The target is a DUF5318 domain-containing protein from Acidithrix.

Target sequence: MERQSKIDISGVNERTVDFVLARRALLRAFGRGEVLKTEICDAQPELMRAALNLGKPKSSICPICRDTKLVSVYFAFGPKLPAHGRCLNSESEIDSILSRHIDAKVYEVEVCLNCKWNHLDRLLAPFVFGEESA

Starting nanobody, numbered sequentially along the chain: EVQLQESGGGLVQAGGSLRLSCAASGRTVIIAFMGWFRQAPGKEREFVAEILLGVGPTYYADSVKGRFTISRDNAKNTVYLQMNSLKPEDTAVYYCAAPRNPFSANRYWGQGTQVTVSS

A model of the two together, with the target as the first chain:
Amino acid sequence: MERQSKIDISGVNERTVDFVLARRALLRAFGRGEVLKTEICDAQPELMRAALNLGKPKSSICPICRDTKLVSVYFAFGPKLPAHGRCLNSESEIDSILSRHIDAKVYEVEVCLNCKWNHLDRLLAPFVFGEESA
Amino acid sequence: EVQLQESGGGLVQAGGSLRLSCAASGRTVIIAFMGWFRQAPGKEREFVAEILLGVGPTYYADSVKGRFTISRDNAKNTVYLQMNSLKPEDTAVYYCAAPRNPFSANRYWGQGTQVTVSS
């Protein structure tokens, strides 16, 4: 059974991936000293610019520096979209991309403007999950 | 550190098939995606396929969709790229990549494996 999201995006059924478990595992590994801060506080310059200019405030605080509220940014990828992704500014843009491009995907990314922590929160895509076994 | 080791490249006739492998070792908890990029001479490196580890969604470039299949073996931290119906245009050095996510600066790359498709 696929995980269900509370995303209010028209035309996107239940094809959402939630990264809560992956985020938790990574932060536990960081707390045990198995992962370095420099390995996870590594947002690309493009992501930092998008977070600064278009970031939407979250209520949660950065799990690394514990001092700064996180922001969310949204990036669309797909066959007819730029290779480095298109940063989206509104829910209507997200709806438009996903309704018009069956192979498009939208990443919701949390970012800390202070320490450059970043992690995927959700992946929104009108696609069928699949795994090809070897 | 995460280390990636590619294998399976070679010379193949057009219409043929080839299977690439990429094995990850080291601190693999920090990677969430594994995938393949390729670079032909004189061109920029381009995305080919990726798989989200754990959950399993896969993504492909339009140029390979329907012909290439990415898969994983969780027991060995290994991903495969099955390449069918190969065309001369698929000739390139294929690189395994393991970004933590598409927006993180740290990426781990293999050394590349040559795939040559003759007509």

All structures and binding outcomes here were computed rather than measured.

The first mutant changed Leu52 to Asp and Val55 to Thr in the nanobody's CDR2, and predicted binding was stronger. Leu52 had rested against the target's Val17 and Phe19. Thr55 took over that patch, where valine had made no lasting contact, while Asp52 hydrogen-bonded to the target's Tyr107 in place of the nanobody's Glu50. This division of labor may have helped, and the pair became the baseline.

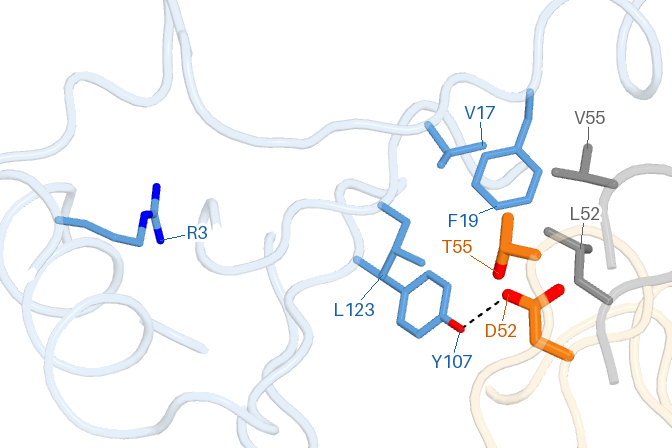
Leu52 to Asp and Val55 to Thr near the target's Val17, Phe19 and Tyr107, with old side chains gray, new ones orange and target residues blue. Throughout, dashed lines are the polar contacts of just the one model drawn; some don't hold up in repeat predictions, and the text doesn't count them.

Changing Ala105 to Ser in CDR3 weakened predicted binding. Serine kept alanine's backbone hydrogen bond with the target's Asp42 and added bonds to the backbone from Asp42 to Gln44. Elsewhere, contacts with the target's Ala25 and Leu123 disappeared, possibly outweighing that gain.

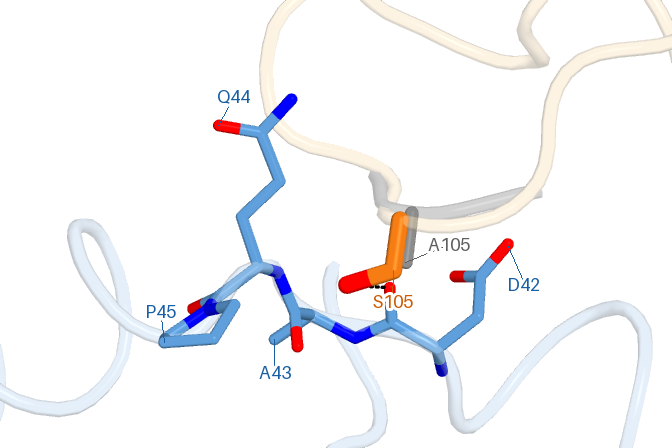
Ala105 to Ser beside the target's Asp42, Ala43 and Gln44.

Thr55 to Tyr together with Phe103 to Asp was predicted to be severely damaging, and the complex could not be modelled reliably. In CDR3, Phe103 had sat among the target's Leu47, Phe75, Phe77, Tyr107, Val109 and Leu120. Burying a charge in such a hydrophobic pocket is usually costly, although the bulkier residue at 55 may have contributed.

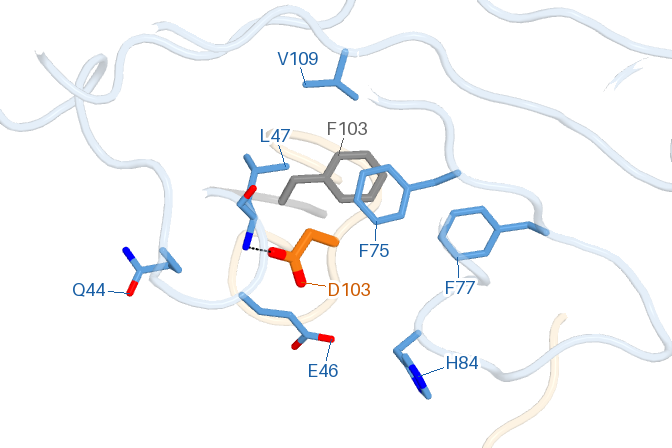
Phe103 to Asp among the target's Leu47, Phe75, Phe77 and Val109.

When Gly54 to Asn was paired with Ala105 to Ser, predicted binding improved. Asn54 gave CDR2 a contact with the target's Phe19 that glycine had lacked, and Ser105 bonded to the backbone of the target's Asp42. Since the serine alone had been unfavorable, Asn54 probably supplied the benefit. Both mutations were carried forward.

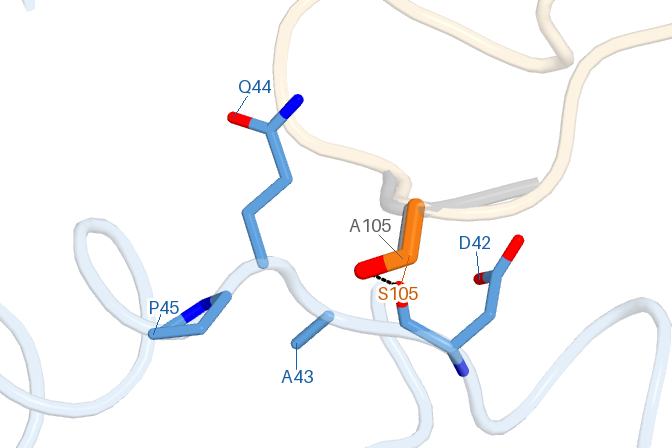
Ala105 to Ser next to the target's Asp42 through Pro45.

A mutant combining Thr28 to Ile in CDR1 with Pro99 to Gln and Asn101 to Thr in CDR3 was predicted to be advantageous. Position 28 still had no stable partner, Gln99 only grazed the target's Gln44, and Thr101 preserved asparagine's hydrogen bond to the target's Asn118 and contact with Leu120. The nanobody's Arg27, Arg100 and Pro102 gained hydrophobic contacts, while some other interactions lapsed. No single mutation could be credited, and all three entered the baseline.

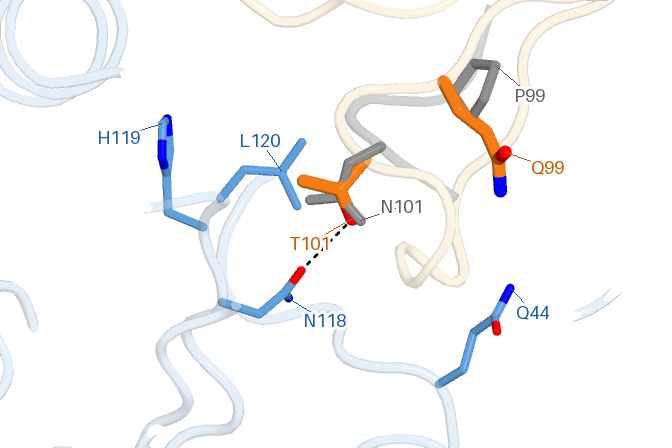
Asn101 to Thr and Pro99 to Gln with the target's Gln44, Asn118 and Leu120.

Predicted binding fell with Asn106 to Leu in CDR3. Asparagine had hydrogen-bonded to the target's Asp42 and the backbone of Thr38, whereas leucine merely leaned on Glu39. Its nonpolar side chain could not replace those bonds, a plausible cost on this acidic stretch, and several CDR1 contacts also went.

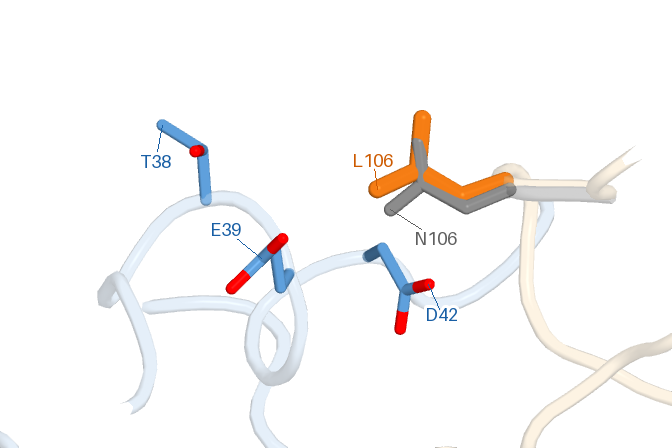
Asn106 to Leu beside the target's Thr38, Glu39 and Asp42.

Combining Pro102 to Leu with Asn106 to Leu greatly reduced predicted binding. Position 102 moved from the target's Leu120 to Phe77 and Tyr107, while Leu106 hardly reached the residues that asparagine had bonded to. Disturbing two parts of CDR3 at once may have compounded the damage.

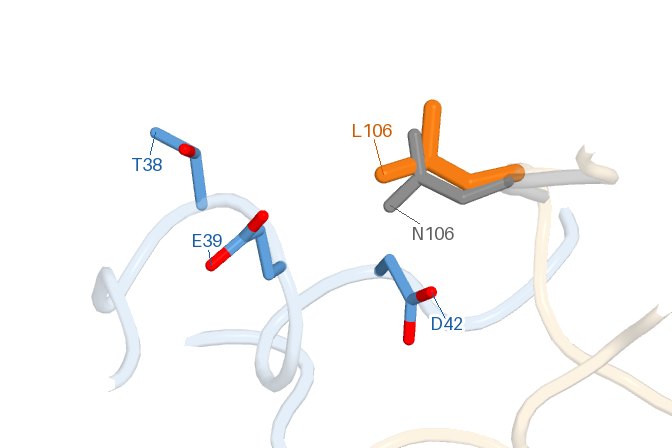
Asn106 to Leu with the target's Thr38, Glu39 and Asp42.

Asn54 to Pro alongside Asn106 to Leu gave much weaker predicted binding. No dependable binding mode emerged, so the new contacts could not be read. Leu106 alone had done less harm, suggesting that proline added to it, perhaps by constraining CDR2 where Asn54 had met the target's Phe19.

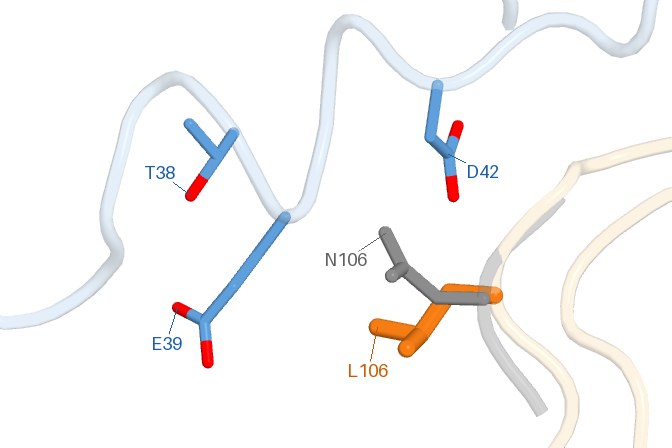
Asn106 to Leu and the target's Thr38, Glu39 and Asp42.

On its own, Pro102 to Leu was predicted to be damaging. Leucine again traded the target's Leu120 for Phe77 and Tyr107. These are reasonable hydrophobic partners, so the loss may instead reflect the value of proline's rigidity next to the nanobody's Phe103.

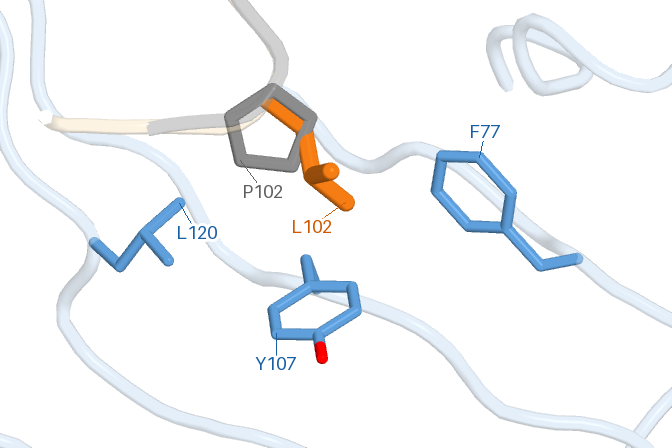
Pro102 to Leu near the target's Phe77, Tyr107 and Leu120.

Replacing Ile30 with Phe in CDR1 sharply reduced predicted binding. Isoleucine had touched the target's Val35 and Glu39, but the ring lay against Ala25, Leu26 and Ala29 on a helix. The nanobody's Val29 lost the target's Leu26, and Phe103 lost Leu120, suggesting that the extra bulk displaced useful contacts.

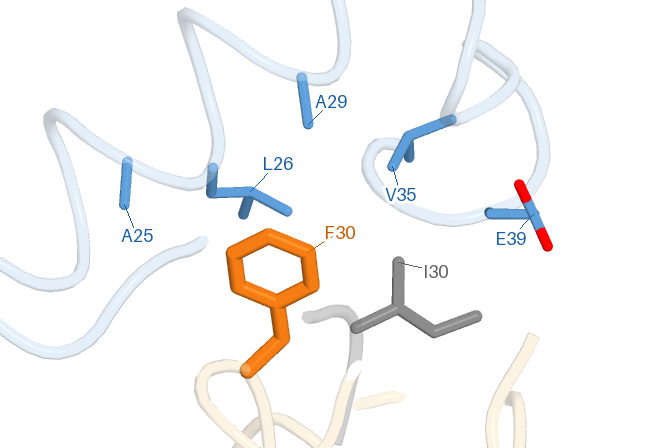
Ile30 to Phe among the target's Ala25, Leu26, Ala29, Val35 and Glu39.

With Ala32 to Gly, also in CDR1, predicted binding was stronger. Neither residue engaged the target consistently, but the nanobody's Val29 gained contact with the target's Ala25, and Asp52 with Tyr107. The effect was presumably indirect, with glycine letting the loop settle differently. This mutant became the baseline.

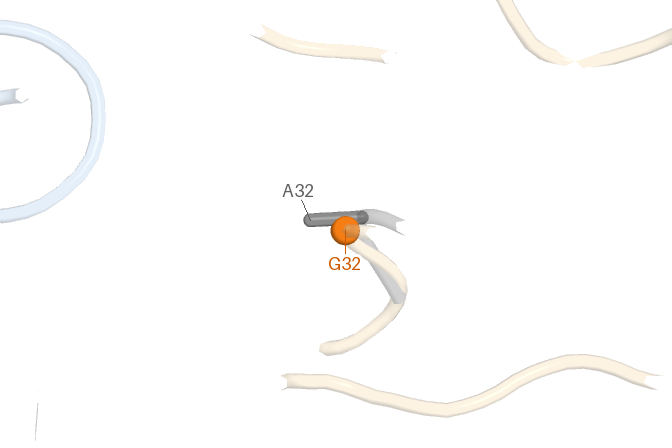
Ala32 to Gly, with no target residue close enough to be drawn.

Phe33 to Pro in CDR1 plus Phe103 to Ser was predicted to be highly damaging. Pro33 gave up the ring's contacts with the target's Tyr107 and Leu120. Ser103 kept the backbone bond with the target's Gln44 and added a hydrogen bond to Asn118, but of the hydrophobic pocket it touched only Leu47. The nanobody shifted position, as might be expected after losing two aromatic anchors.

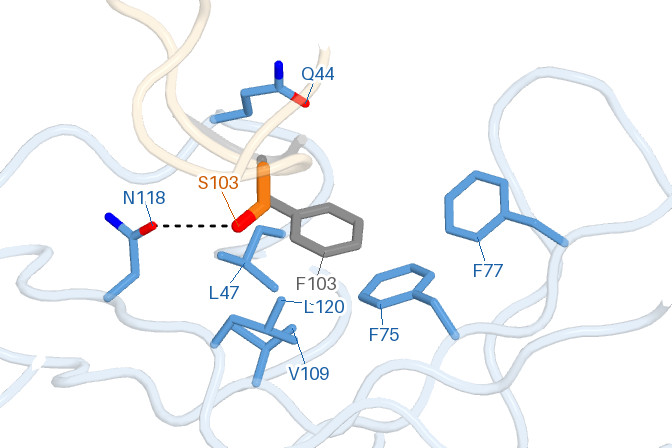
Phe103 to Ser amid the target's Gln44, Leu47, Phe75, Phe77 and Asn118.

Tyr59 to Arg in CDR2 left predicted binding essentially unchanged. Tyrosine had contacted the target's Phe77, Lys105 and Tyr107, hydrogen-bonding to the last. Arginine kept Phe77 and bonded to the backbone of the target's Ala83, apparently an even exchange. The baseline retained tyrosine.

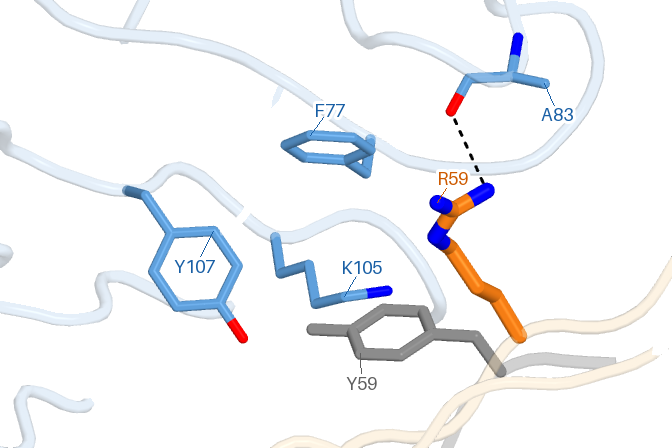
Tyr59 to Arg with the target's Phe77, Ala83, Lys105 and Tyr107.

Predicted binding was weaker for Phe103 to Leu. Leucine preserved the backbone bond with the target's Gln44 and still met Leu47, Phe75, Phe77 and Val109, but no longer reached Leu120. Hydrophobicity alone therefore seemed insufficient, with the larger, flat ring filling the pocket better.

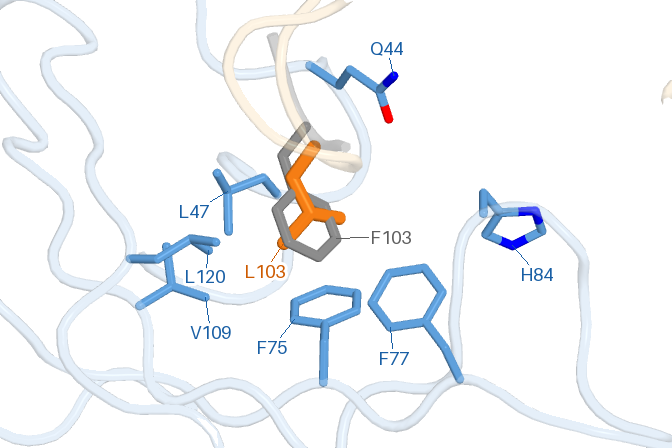
Phe103 to Leu among the target's Leu47, Phe75, Phe77, Val109 and Leu120.

Phe103 to Met with Tyr108 to Asp, both in CDR3, reduced predicted binding. Methionine kept the backbone bond but missed the target's Val109 and Leu120. Asp108 lost tyrosine's faint contact with the target's Glu39. Incomplete filling of the pocket would fit the leucine result, though the two mutations were not separated.

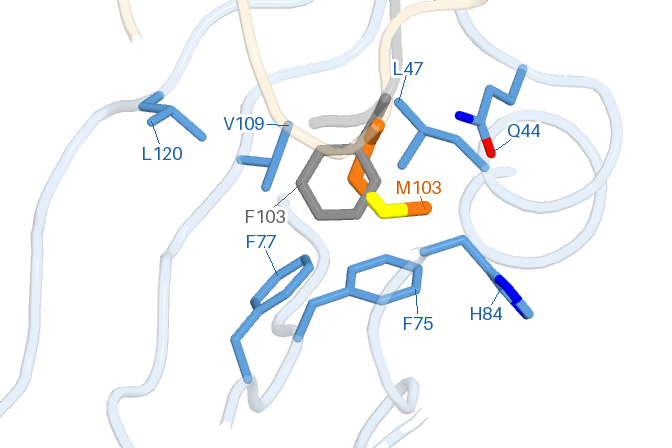
Phe103 to Met with the target's Leu47, Phe75, Phe77, Val109 and Leu120.

The CDR2 pair Asp52 to Phe and Tyr59 to Phe was predicted to be damaging. Both positions lost their hydrogen bonds to the target's Tyr107. Phe59 lay against the target's Lys105 and Leu123, while Phe52 met Phe19, Tyr107 and Leu120, apparently displacing the nanobody's Phe33 from the latter two. Arg59 had shown that tyrosine's bond was replaceable, which hinted at position 52 without isolating it.

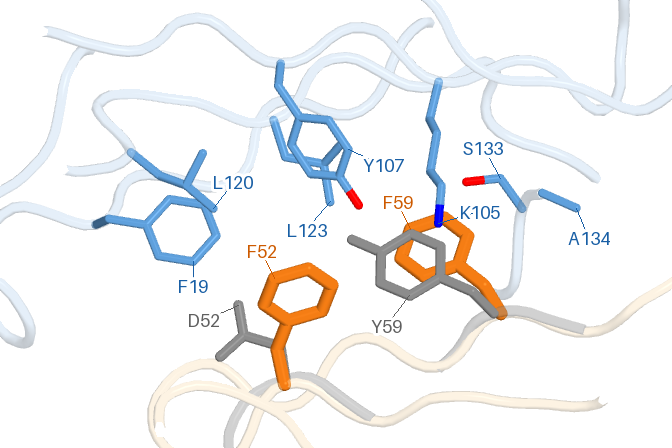
Tyr59 to Phe and Asp52 to Phe near the target's Phe19, Lys105, Tyr107 and Leu120, with the old binder overlaid on the new pose.

Together, Ile30 to Leu, Ser105 to Arg and Asn106 to Leu were predicted to be tolerated, with little net change. Leu30 kept the target's Val35 and added Glu39. Arg105 retained backbone bonding with the target's Asp42 and reached Pro45. Leu106 lacked asparagine's side-chain bonds but touched the target's Glu39 and bonded to Asp42 through its own backbone. The accompanying mutations may have offset its earlier cost, and the baseline stayed as it was.

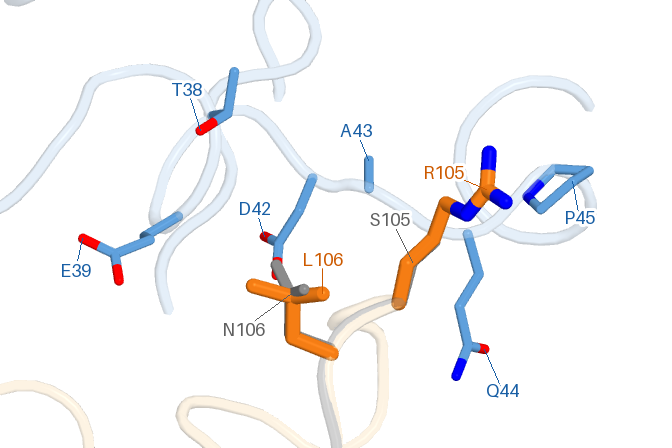
Ser105 to Arg and Asn106 to Leu along the target's Thr38, Glu39, Asp42 and Pro45.

The best design carried Thr28 to Ile, Ala32 to Gly, Leu52 to Asp, Gly54 to Asn, Val55 to Thr, Pro99 to Gln, Asn101 to Thr and Ala105 to Ser. Its interface was modelled confidently, and its predicted binding was far stronger than the starting nanobody's.

Final sequence: EVQLQESGGGLVQAGGSLRLSCAASGRIVIIGFMGWFRQAPGKEREFVAEIDLNTGPTYYADSVKGRFTISRDNAKNTVYLQMNSLKPEDTAVYYCAAQRTPFSSNRYWGQGTQVTVSS

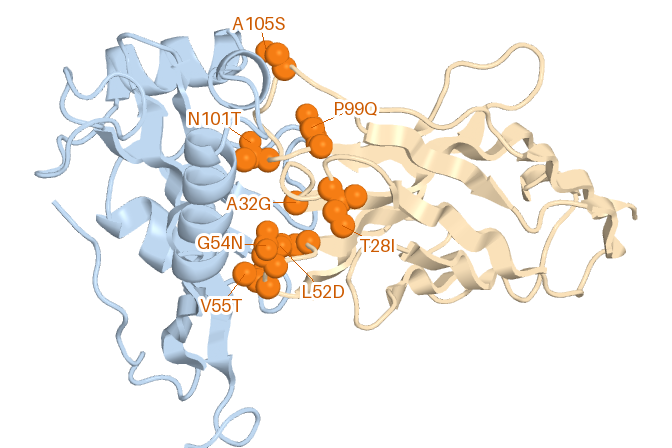
The final complex, with the target pale blue, the nanobody pale orange and side chains differing from the start as orange spheres.

Against this target, the predictions favor a CDR3 that places Phe103 in the pocket formed by the target's Leu47, Phe75, Phe77, Val109 and Leu120, with Pro102 beside it. Polar groups suit the surroundings: the nanobody's Arg100 formed a salt bridge with the target's Asp42, Thr101 bonded to Asn118, and the loop backbone paired with Asp42 and Gln44. Asn106 was preferred, though replaceable in one combination.

In CDR2, they favor small polar residues, with Asp52 at the target's Tyr107 and Asn54 and Thr55 over Phe19, while position 59 accepted tyrosine or arginine. The favored CDR1 had Arg27 paired with the target's Glu39, an aliphatic residue at 30 against Val35, glycine at 32, and Phe33 against Tyr107 and Leu120. The predictions argue against smaller or charged residues at nanobody position 103, leucine at 102 and an aromatic ring at 30 and, less certainly, against a ring at 52 or proline at 33 or 54.